# Mutating a minibinder against TsaB

The target is TsaB from Bacteroidota, the dimerization subunit type 1 of the tRNA (adenosine(37)-N6)-threonylcarbamoyltransferase complex.

Target sequence: MILALETSTKNCSVALFKDQELLQLIEAQSDQYIHSEKLHLFIAEALKKAEIKADQLEAIAVGSGPGSYTGLRIGVASAKALAYSLSIPLISAKGTELLVAAALESQEFPDDAILHPMIDARRMEVYTAAYNLATNQWTEVEAKILEEGAYSDAGQHYFFGDGAPKAQEMLESERHHFLNIPFPSASNFRQLASQKLEAKAFEDVAYFEPFYLKEFAAQKPKSVF

Starting minibinder: MKTKREVFKEAAKNIKIKSKKARALLEKILKAEDEDDEVFFAKLRAVVQVFDGITPEELLKKL

This is the structural model for those sequences.
């Protein structure tokens, strides 16, 4: 049994898997960032509905971001505490990976498809990476300022995530496709979690931290005044 | 007057957790004076609610 948490966006989600079978999914969207109380009510509900105890879990999976600083701190702290207290491994995936998993489950794509998960950042920025379907290769996750004329290279480009809508008017093209997949979900761990468990691709529970794309330079005034 | 964290620390001392490792983690969480409240309560809830089936707020009502 694998318990998965995703808290980096407006969608807070908890999923429970047996192998690759989704047993429970508890999720809700809010304009406010998640509180630890709500997350743990979702965890309790998932376990209760599946009629399993926490000691039957074999791994904890958690979304690592990028995304909401507050949401990531709550989700990752909870996952680390669960994994440590149960003496089970901790697995992670980025929100960009979870979004691509959702897209691949939602439809078939042409051979020349390039998938662009986009997570809303401040202003006209997104956190994004590109996944090339034919090569199974990823670019690095970056904070990108959306500019007209971007994504003009060959292939069929697919955009999704809660960062994609603000790009839609600017990036209109016959080779540009916008999917309605706004948030990563803990349910998107279905294949990723079991693959990482089998490969023993675990995080260090003591030192694992959310993926903070921008350096935590404490915001400092431009002047002393 | 006691802070919210101090009240919950006192209540949490009465929790019986069978797992030795989880109980040791709970004790470390309760001693952590320098953590911000969001992280403290996330860790506390992870141990208390999953293993004991109650929230810290519910635990307070039983006192």
């Amino acid at each position: 049994m694998i318990l998965a948490l995703e808290t980096s966006t407006k969608n807070c989600s908890v999923a429970l898997f047996k192998d690759q079978e989704l047993l429970q999914l508890i999720e809700a969207q809010s304009d406010q960032y998640i509180h630890s109380e709500k997350l743990h009510l979702f965890i309790a509900e998932a376990l209760k509905k599946a009629e399993i105890k926490a000691d039957q879990l074999e791994a904890i999976a958690v979304g690592s971001g990028p995304g909401s600083y507050t949401g990531l701190r709550i989700g990752v702290a909870s996952a680390k505490a669960l994994a440590y207290s149960l003496s089970i491994p901790l697995i992670s995936a980025k929100g960009t990976e979870l979004l691509v998993a959702a897209a691949l489950e939602s439809q078939e794509f042409p051979d020349d498809a390039i998938l662009h998960p986009m997570i809303d950042a401040r202003r006209m920025e997104v956190y994004t990476a590109a996944y090339n379907l034919a090569t199974n290769q990823w670019t690095e996750v970056e904070a990108k300022i959306l500019e007209e004329g971007a994504y003009s290279d060959a292939g069929q480009h697919y955009f999704f995530g809660d960062g994609a809508p603000k790009a839609q008017e600017m990036l209109e093209s016959e080779r540009h496709h916008f999917l309605n997949i706004p948030f990563p979900s803990a349910s998107n761990f279905r294949q990723l979690a079991s693959q990482k468990l089998e490969a023993k691709a675990f995080e260090d529970v003591a030192y694992f931290e959310p993926f903070y794309l921008k350096e935590f330079a404490a915001q400092k005034p431009k002047s002393v005044f | 007057m006691k802070t919210k964290r101090e009240v919950f620390k006192e209540a949490a001392k009465n929790i019986k957790i069978k797992s030795k490792k989880a109980r040791a983690l709970l004790e470390k969480i309760l001693k952590a004076e320098d953590e911000d409240d969001e992280v403290f309560f996330a860790k506390l809830r992870a141990v208390v609610q999953v293993f004991d089936g109650i929230t810290p707020e519910e635990l307070l009502k039983k006192l």

Every structure and outcome here is a computed prediction, and nothing was measured.

Candidate 1. Binder Leu25, which rested against the target's Ala81 and Tyr84, was mutated to Phe. The predicted effect was positive, and the mutation was kept. Phe25 held those contacts and also reached target Phe225, probably because the larger ring covered more of this nonpolar patch.

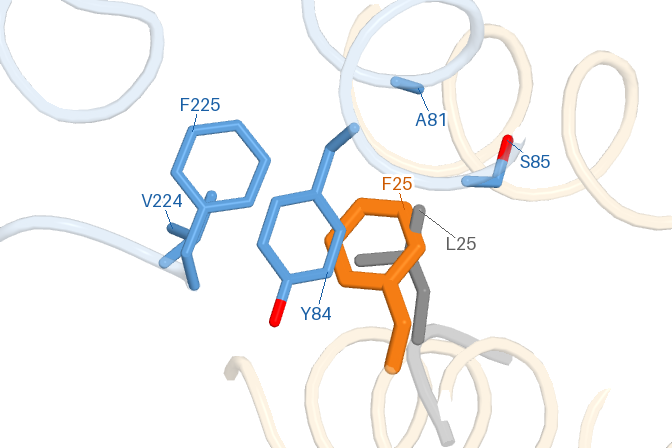
Leu25 to Phe near target Ala81, Tyr84 and Phe225, with the old side chain gray, the new one orange and target residues blue. Only one of the repeated predictions is pictured each time, with dashes for its possible hydrogen bonds; some don't hold up in repeat predictions, and the text doesn't count them.

Candidate 2. Glu35 to Trp changed a binder loop residue that only grazed target Val224. It ranked worse. Trp35 made no more contact than Glu had, so its large hydrophobic ring was probably left with little to bury against.

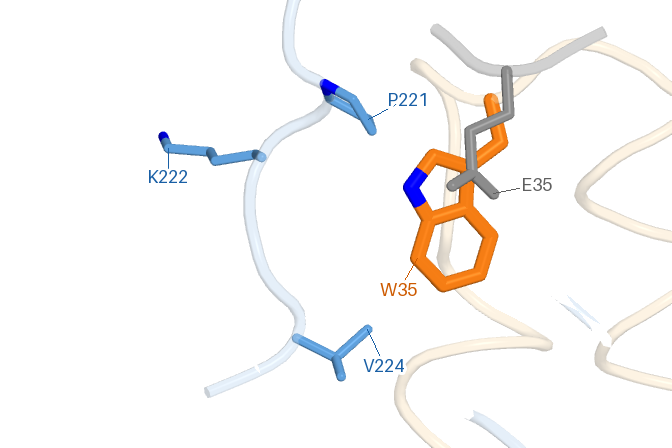
Glu35 to Trp, with target Pro221, Lys222 and Val224.

Candidate 3. Lys43 to Gln altered a helix 3 residue lying against the target's Ala77 and Ala81. This was expected to help and was carried forward. Gln43 touched only Ala81, so added contact was not the explanation. A neutral side chain may simply suit these alanines better than a charged one.

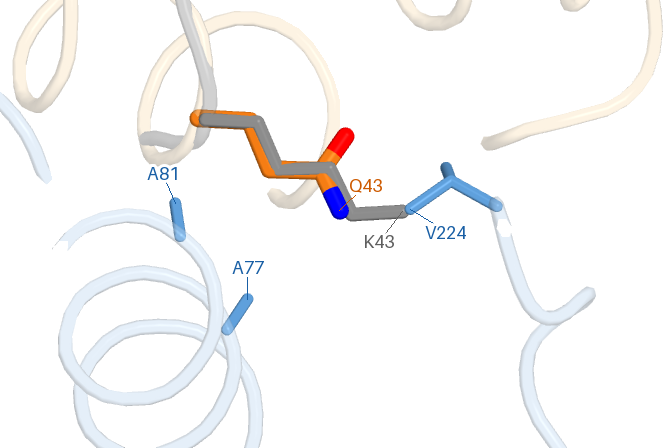
Lys43 to Gln beside target Ala77 and Ala81.

Candidate 4. Binder Gln49, which leaned on target His40 and hydrogen-bonded to its backbone, became Glu. The design ranked worse. Glu49 only brushed the target's His40 and Leu41, and the bond was gone. Unlike an amide, a carboxylate cannot donate a hydrogen bond, which may explain the loss.

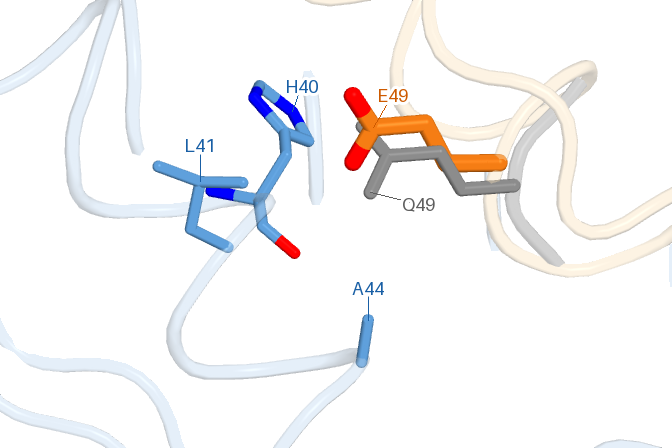
Gln49 to Glu near target His40 and Leu41.

Candidate 5. Phe25 to Val was paired with Phe51 to Tyr. Phe25 had touched the target's Ala81, Tyr84, Val224 and Phe225, while Phe51 had no consistent partner in that model. The predicted effect was negative. Tyr51 bonded to the backbone of target Ser85 and Leu86, but Val25 lost Ala81 and Val224. The lost packing may have outweighed the new bonds.

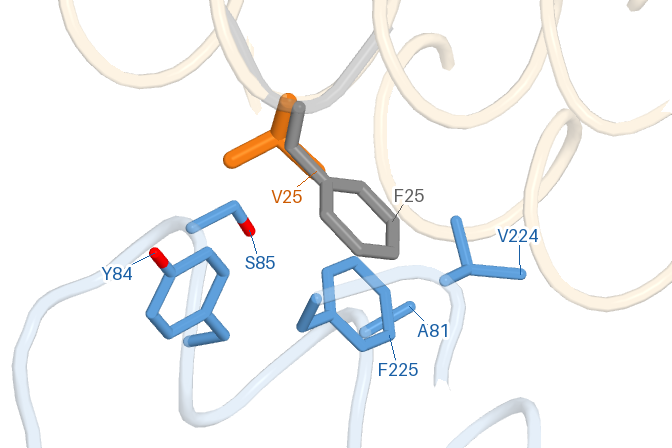
Phe25 to Val, with target Ala81, Tyr84, Val224 and Phe225.

Candidate 6. The mutations were Lys21 to Tyr and Arg45 to Gln. Lys21 had touched target Tyr84, and Arg45 had lain against His40 and formed a salt bridge with Glu37. The ranking was about level, and neither was kept. Tyr21 contacted target Ser85 and Ser87, while Gln45 traded the salt bridge for a hydrogen bond to Ser36, so gains and losses may have cancelled.

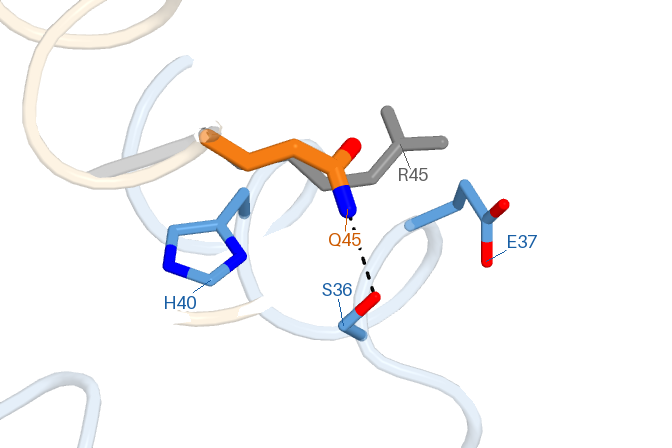
Arg45 to Gln beside target Ser36, Glu37 and His40.

Candidate 7. Lys28 to Arg came with Ala46 to Ile. Lys28 had skimmed the target's Tyr84 and Val224, and Ala46 had touched only Leu82. The pair ranked better and joined the best design so far. Arg28 hydrogen-bonded to the backbone of target Val224 and Phe225, while Ile46 spread across His40, Ser78, Ala81 and Leu82, apparently filling space that Ala had left empty. Either could have driven the gain.

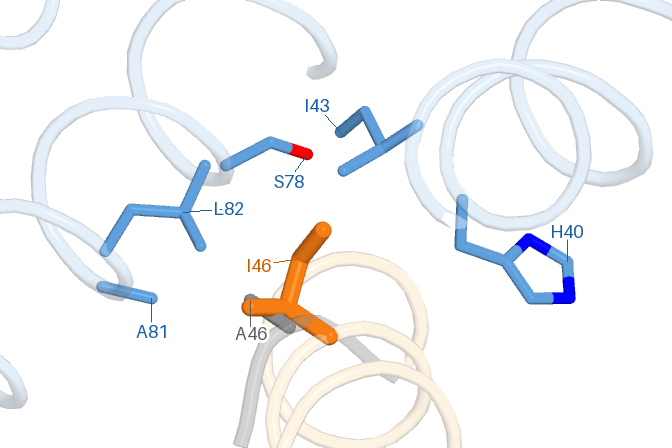
Ala46 to Ile among target His40, Ser78, Ala81 and Leu82.

Candidate 8. Binder Phe51, now resting on the target's Ser85 and Leu86, was changed to His. This was expected to hurt, even though His51 kept both neighbors and hydrogen-bonded to Ser85. The site probably favors a nonpolar side chain, since a polar ring pays a price for leaving water.

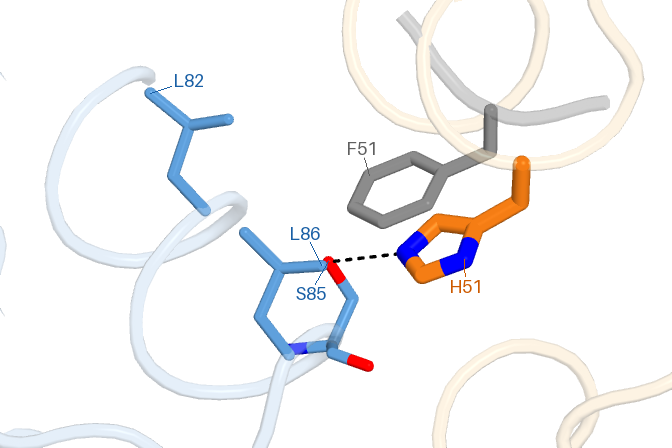
Phe51 to His near target Leu82, Ser85 and Leu86.

Candidate 9. Glu38 to Pro was combined with Gln43 to Glu. Glu38 had formed a salt bridge with target Arg73, and Gln43 had touched Ala77 and Ala81, bonding to the Ala77 backbone. The combination ranked worse. Pro38 met target Thr70 and Ile74 but could not supply a charge, and Glu43 lost both Ala81 and the backbone bond. Either loss could have mattered.

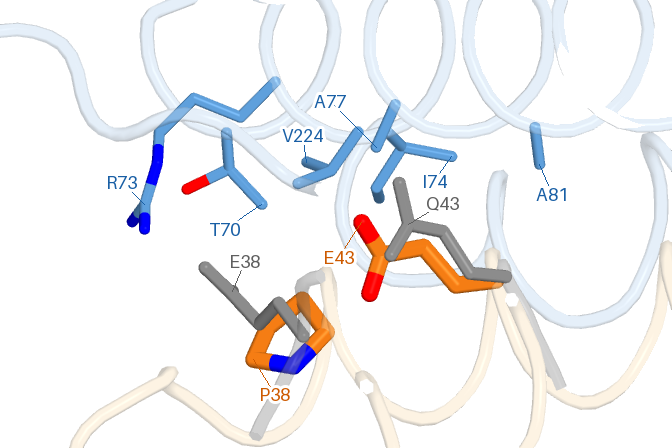
Glu38 to Pro and Gln43 to Glu, with target Thr70, Arg73, Ile74, Ala77 and Ala81.

Candidate 10. Phe25 to Val returned alongside Asp36 to Glu. Phe25 had covered the target's Ala81, Tyr84 and Val224, and Asp36 had made a salt bridge with Arg73. The predicted effect was negative. Val25 still reached Ala81 and Tyr84, but Glu36 lost the bridge, and the binder's Gln43 and Ile46 slipped off Ala81. The pair may have loosened the seating of helix 3.

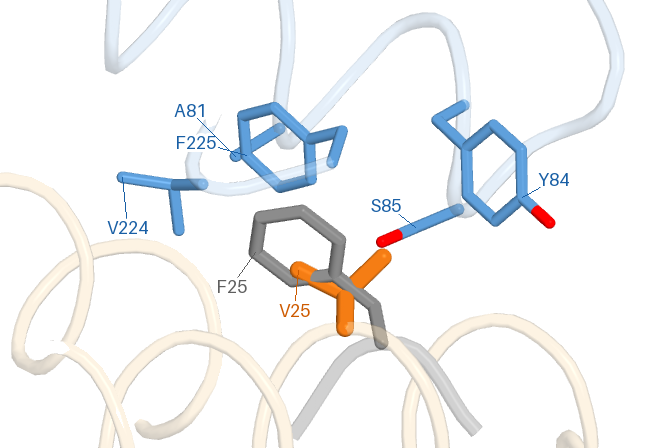
Phe25 to Val, with target Ala81, Tyr84, Ser85 and Phe225.

Candidate 11. Asp36 to Glu was tried with Gln43 to Lys, changing the binder's partners for target Arg73 and for Ala77 and Ala81, respectively. This ranked far worse. Glu36 kept the salt bridge here, but Lys43 lost Ala81 and the Ala77 backbone bond, and other helix 3 contacts fell away. Candidate 3 makes Lys43 a likely contributor, though Glu36 may share the blame.

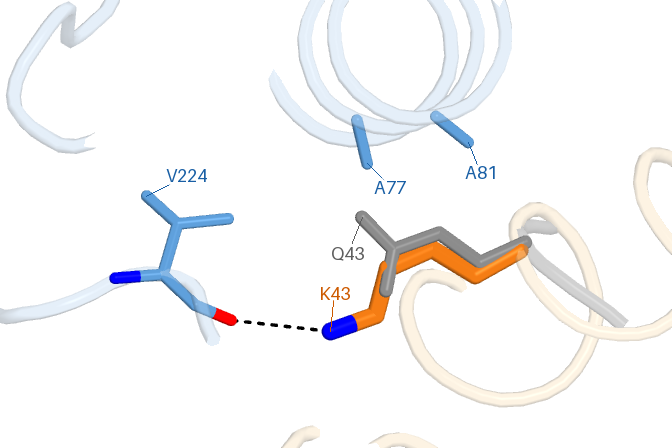
Gln43 to Lys beside target Ala77 and Ala81.

Candidate 12. Lys21 to Asn and Ala24 to Glu both fell in helix 2, where Lys21 had touched target Ser85 and Ala24 had no regular partner. Together they were expected to help, and both were kept. Asn21 hydrogen-bonded to target Ser87, while Glu24 and the binder's Arg28 bonded to Tyr84. This polar network plausibly explained the gain, though neither mutation was tested alone.

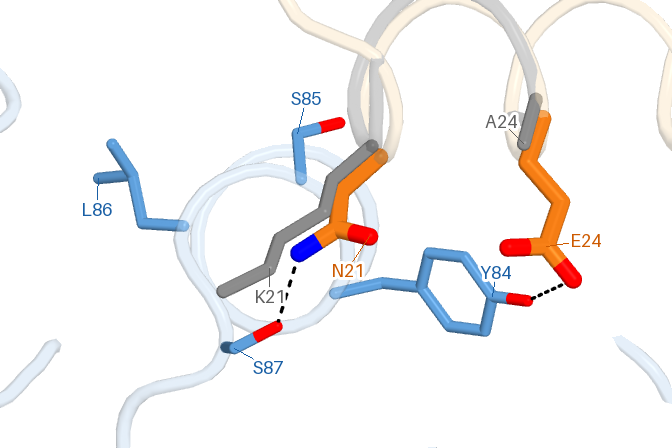
Lys21 to Asn and Ala24 to Glu, with target Tyr84, Ser85 and Ser87.

Candidate 13. Arg28 to Leu accompanied Glu38 to Arg. Arg28 had bonded to target Tyr84 and touched Phe225, and Glu38 had paired with Arg73. The design ranked worse. Leu28 touched Tyr84 without a hydrogen bond, and Arg38 lay against target Tyr33 and Thr70. Placing a positive charge near Arg73 was one plausible cost.

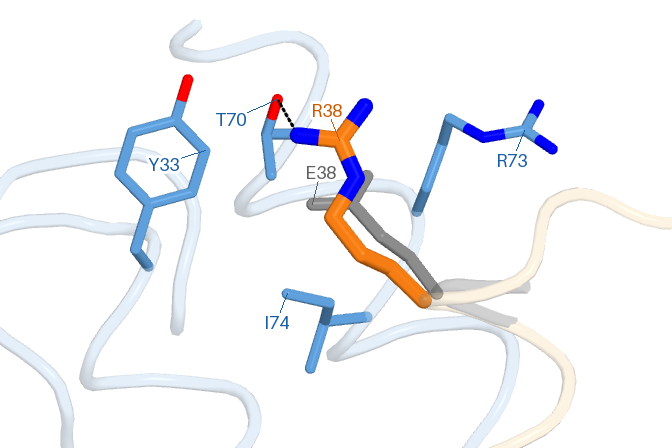
Glu38 to Arg near target Tyr33, Thr70 and Arg73.

Candidate 14. Binder Asp36, a salt-bridge partner of target Arg73, was mutated to Val. The predicted effect was negative. Val36 found no lasting contact, and although the binder's Asp37 picked up Arg73, that apparently did not make up for the original pairing.

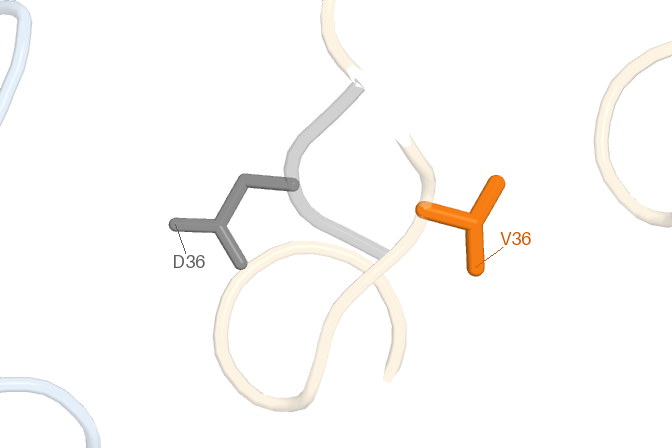
Asp36 to Val, with the old binder laid onto the new pose and no target residue close enough to draw.

Candidate 15. Lys20 to Pro changed a helix 2 residue with no consistent target contact. The predicted effect was neutral, and Lys stayed. Pro20 also stood clear of the target, and proline is often tolerated near the start of a helix.

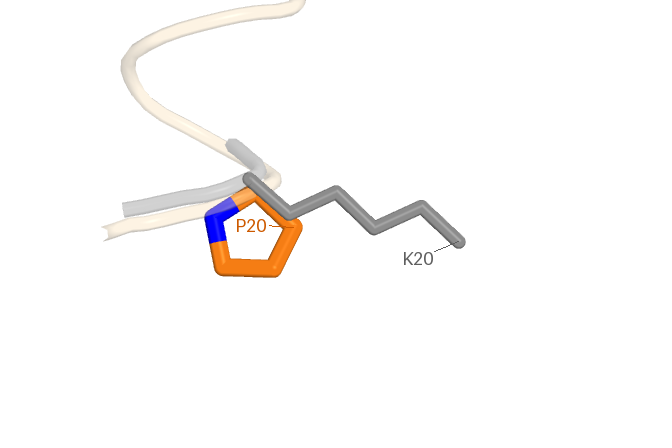
Lys20 to Pro, with no target residue close enough to draw.

Candidate 16. Asn21 to Thr was paired with Ile46 to Leu. Asn21 had touched target Ser85 and bonded to Ser87, while Ile46 had contacted His40, Ser78, Ala81 and Leu82. This was expected to hurt badly. Thr21 bonded to the Ser85 backbone instead of Ser87, and Leu46 lost Ala81. Leu's different branching may have fitted poorly, but the two effects could not be separated.

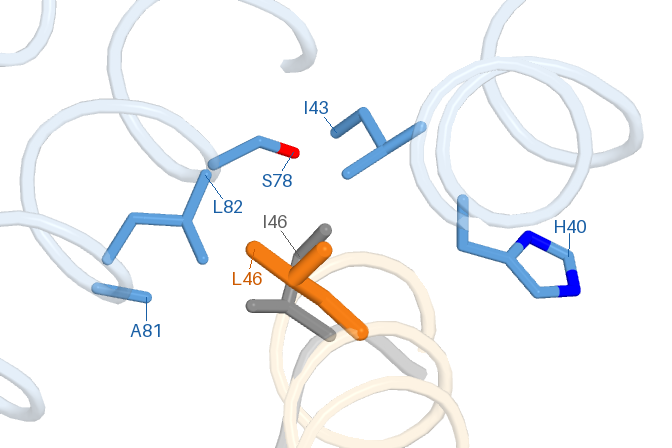
Ile46 to Leu among target His40, Ser78, Ala81 and Leu82.

Candidate 17. Binder Arg28, which bonded to target Tyr84 and rested on Phe225, became Met. It ranked about the same and was not kept. Met28 lay against both rings without the hydrogen bond, suggesting that a long side chain could do similar work through packing alone.

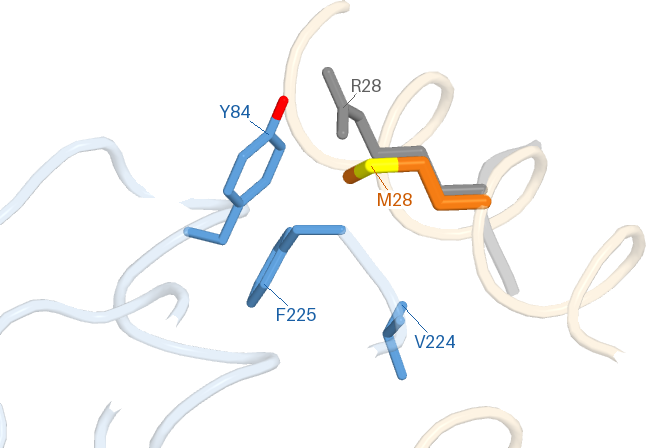
Arg28 to Met beside target Tyr84 and Phe225.

Candidate 18. Ser19 to Ala came with Phe51 to Leu. Ser19 had grazed target Ser85, and Phe51 had touched Leu82, Ser85 and Leu86. The pair ranked better and was kept. Ala19 had no steady partner and Leu51 touched only Leu86, while the binder's Phe25 gained target Lys80 but lost Phe225. These contacts did not clearly explain the gain.

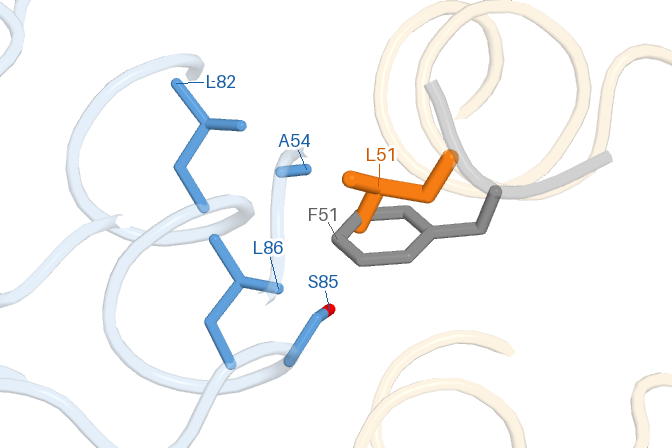
Phe51 to Leu near target Leu82, Ser85 and Leu86.

Candidate 18 was the best design overall, ranking far better than the start, with a confidently predicted interface. It carried Ser19 to Ala, Lys21 to Asn, Ala24 to Glu, Leu25 to Phe, Lys28 to Arg, Lys43 to Gln, Ala46 to Ile and Phe51 to Leu.

Final sequence: MKTKREVFKEAAKNIKIKAKNAREFLERILKAEDEDDEVFFAQLRIVVQVLDGITPEELLKKL

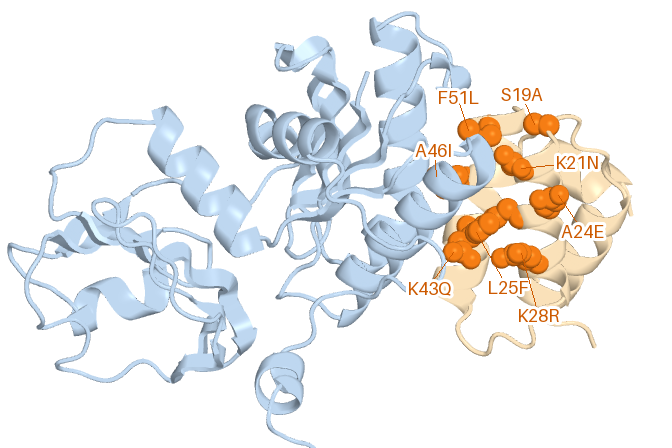
The final complex, with the target pale blue, the binder pale orange and side chains that differ from the start as orange spheres.

The predictions favor a binder that covers the target helix running from Arg73 to Leu86. At its center, they favor an aromatic residue at binder position 25 against Ala81 and Tyr84, a neutral Gln43 over Ala77 and Ala81, and Ile46 against Ser78, Ala81 and Leu82. Position 51 appears to need a nonpolar side chain beside Leu86.

Around that core, the predictions favor binder Asp36 paired with target Arg73, Asn21 by Ser85, and Glu24 and a long side chain at 28 against Tyr84. Near target His40, Gln suits binder position 49 better than Glu. The preferences at 21, 24 and 46 are less certain, since those positions changed only in pairs.

The predictions argue against charge at binder position 43, a polar ring at 51, Trp at 35 and loss of the acid at 36. On paired evidence alone, they also discourage Val at 25, Leu at 46 and removing the acid at 38.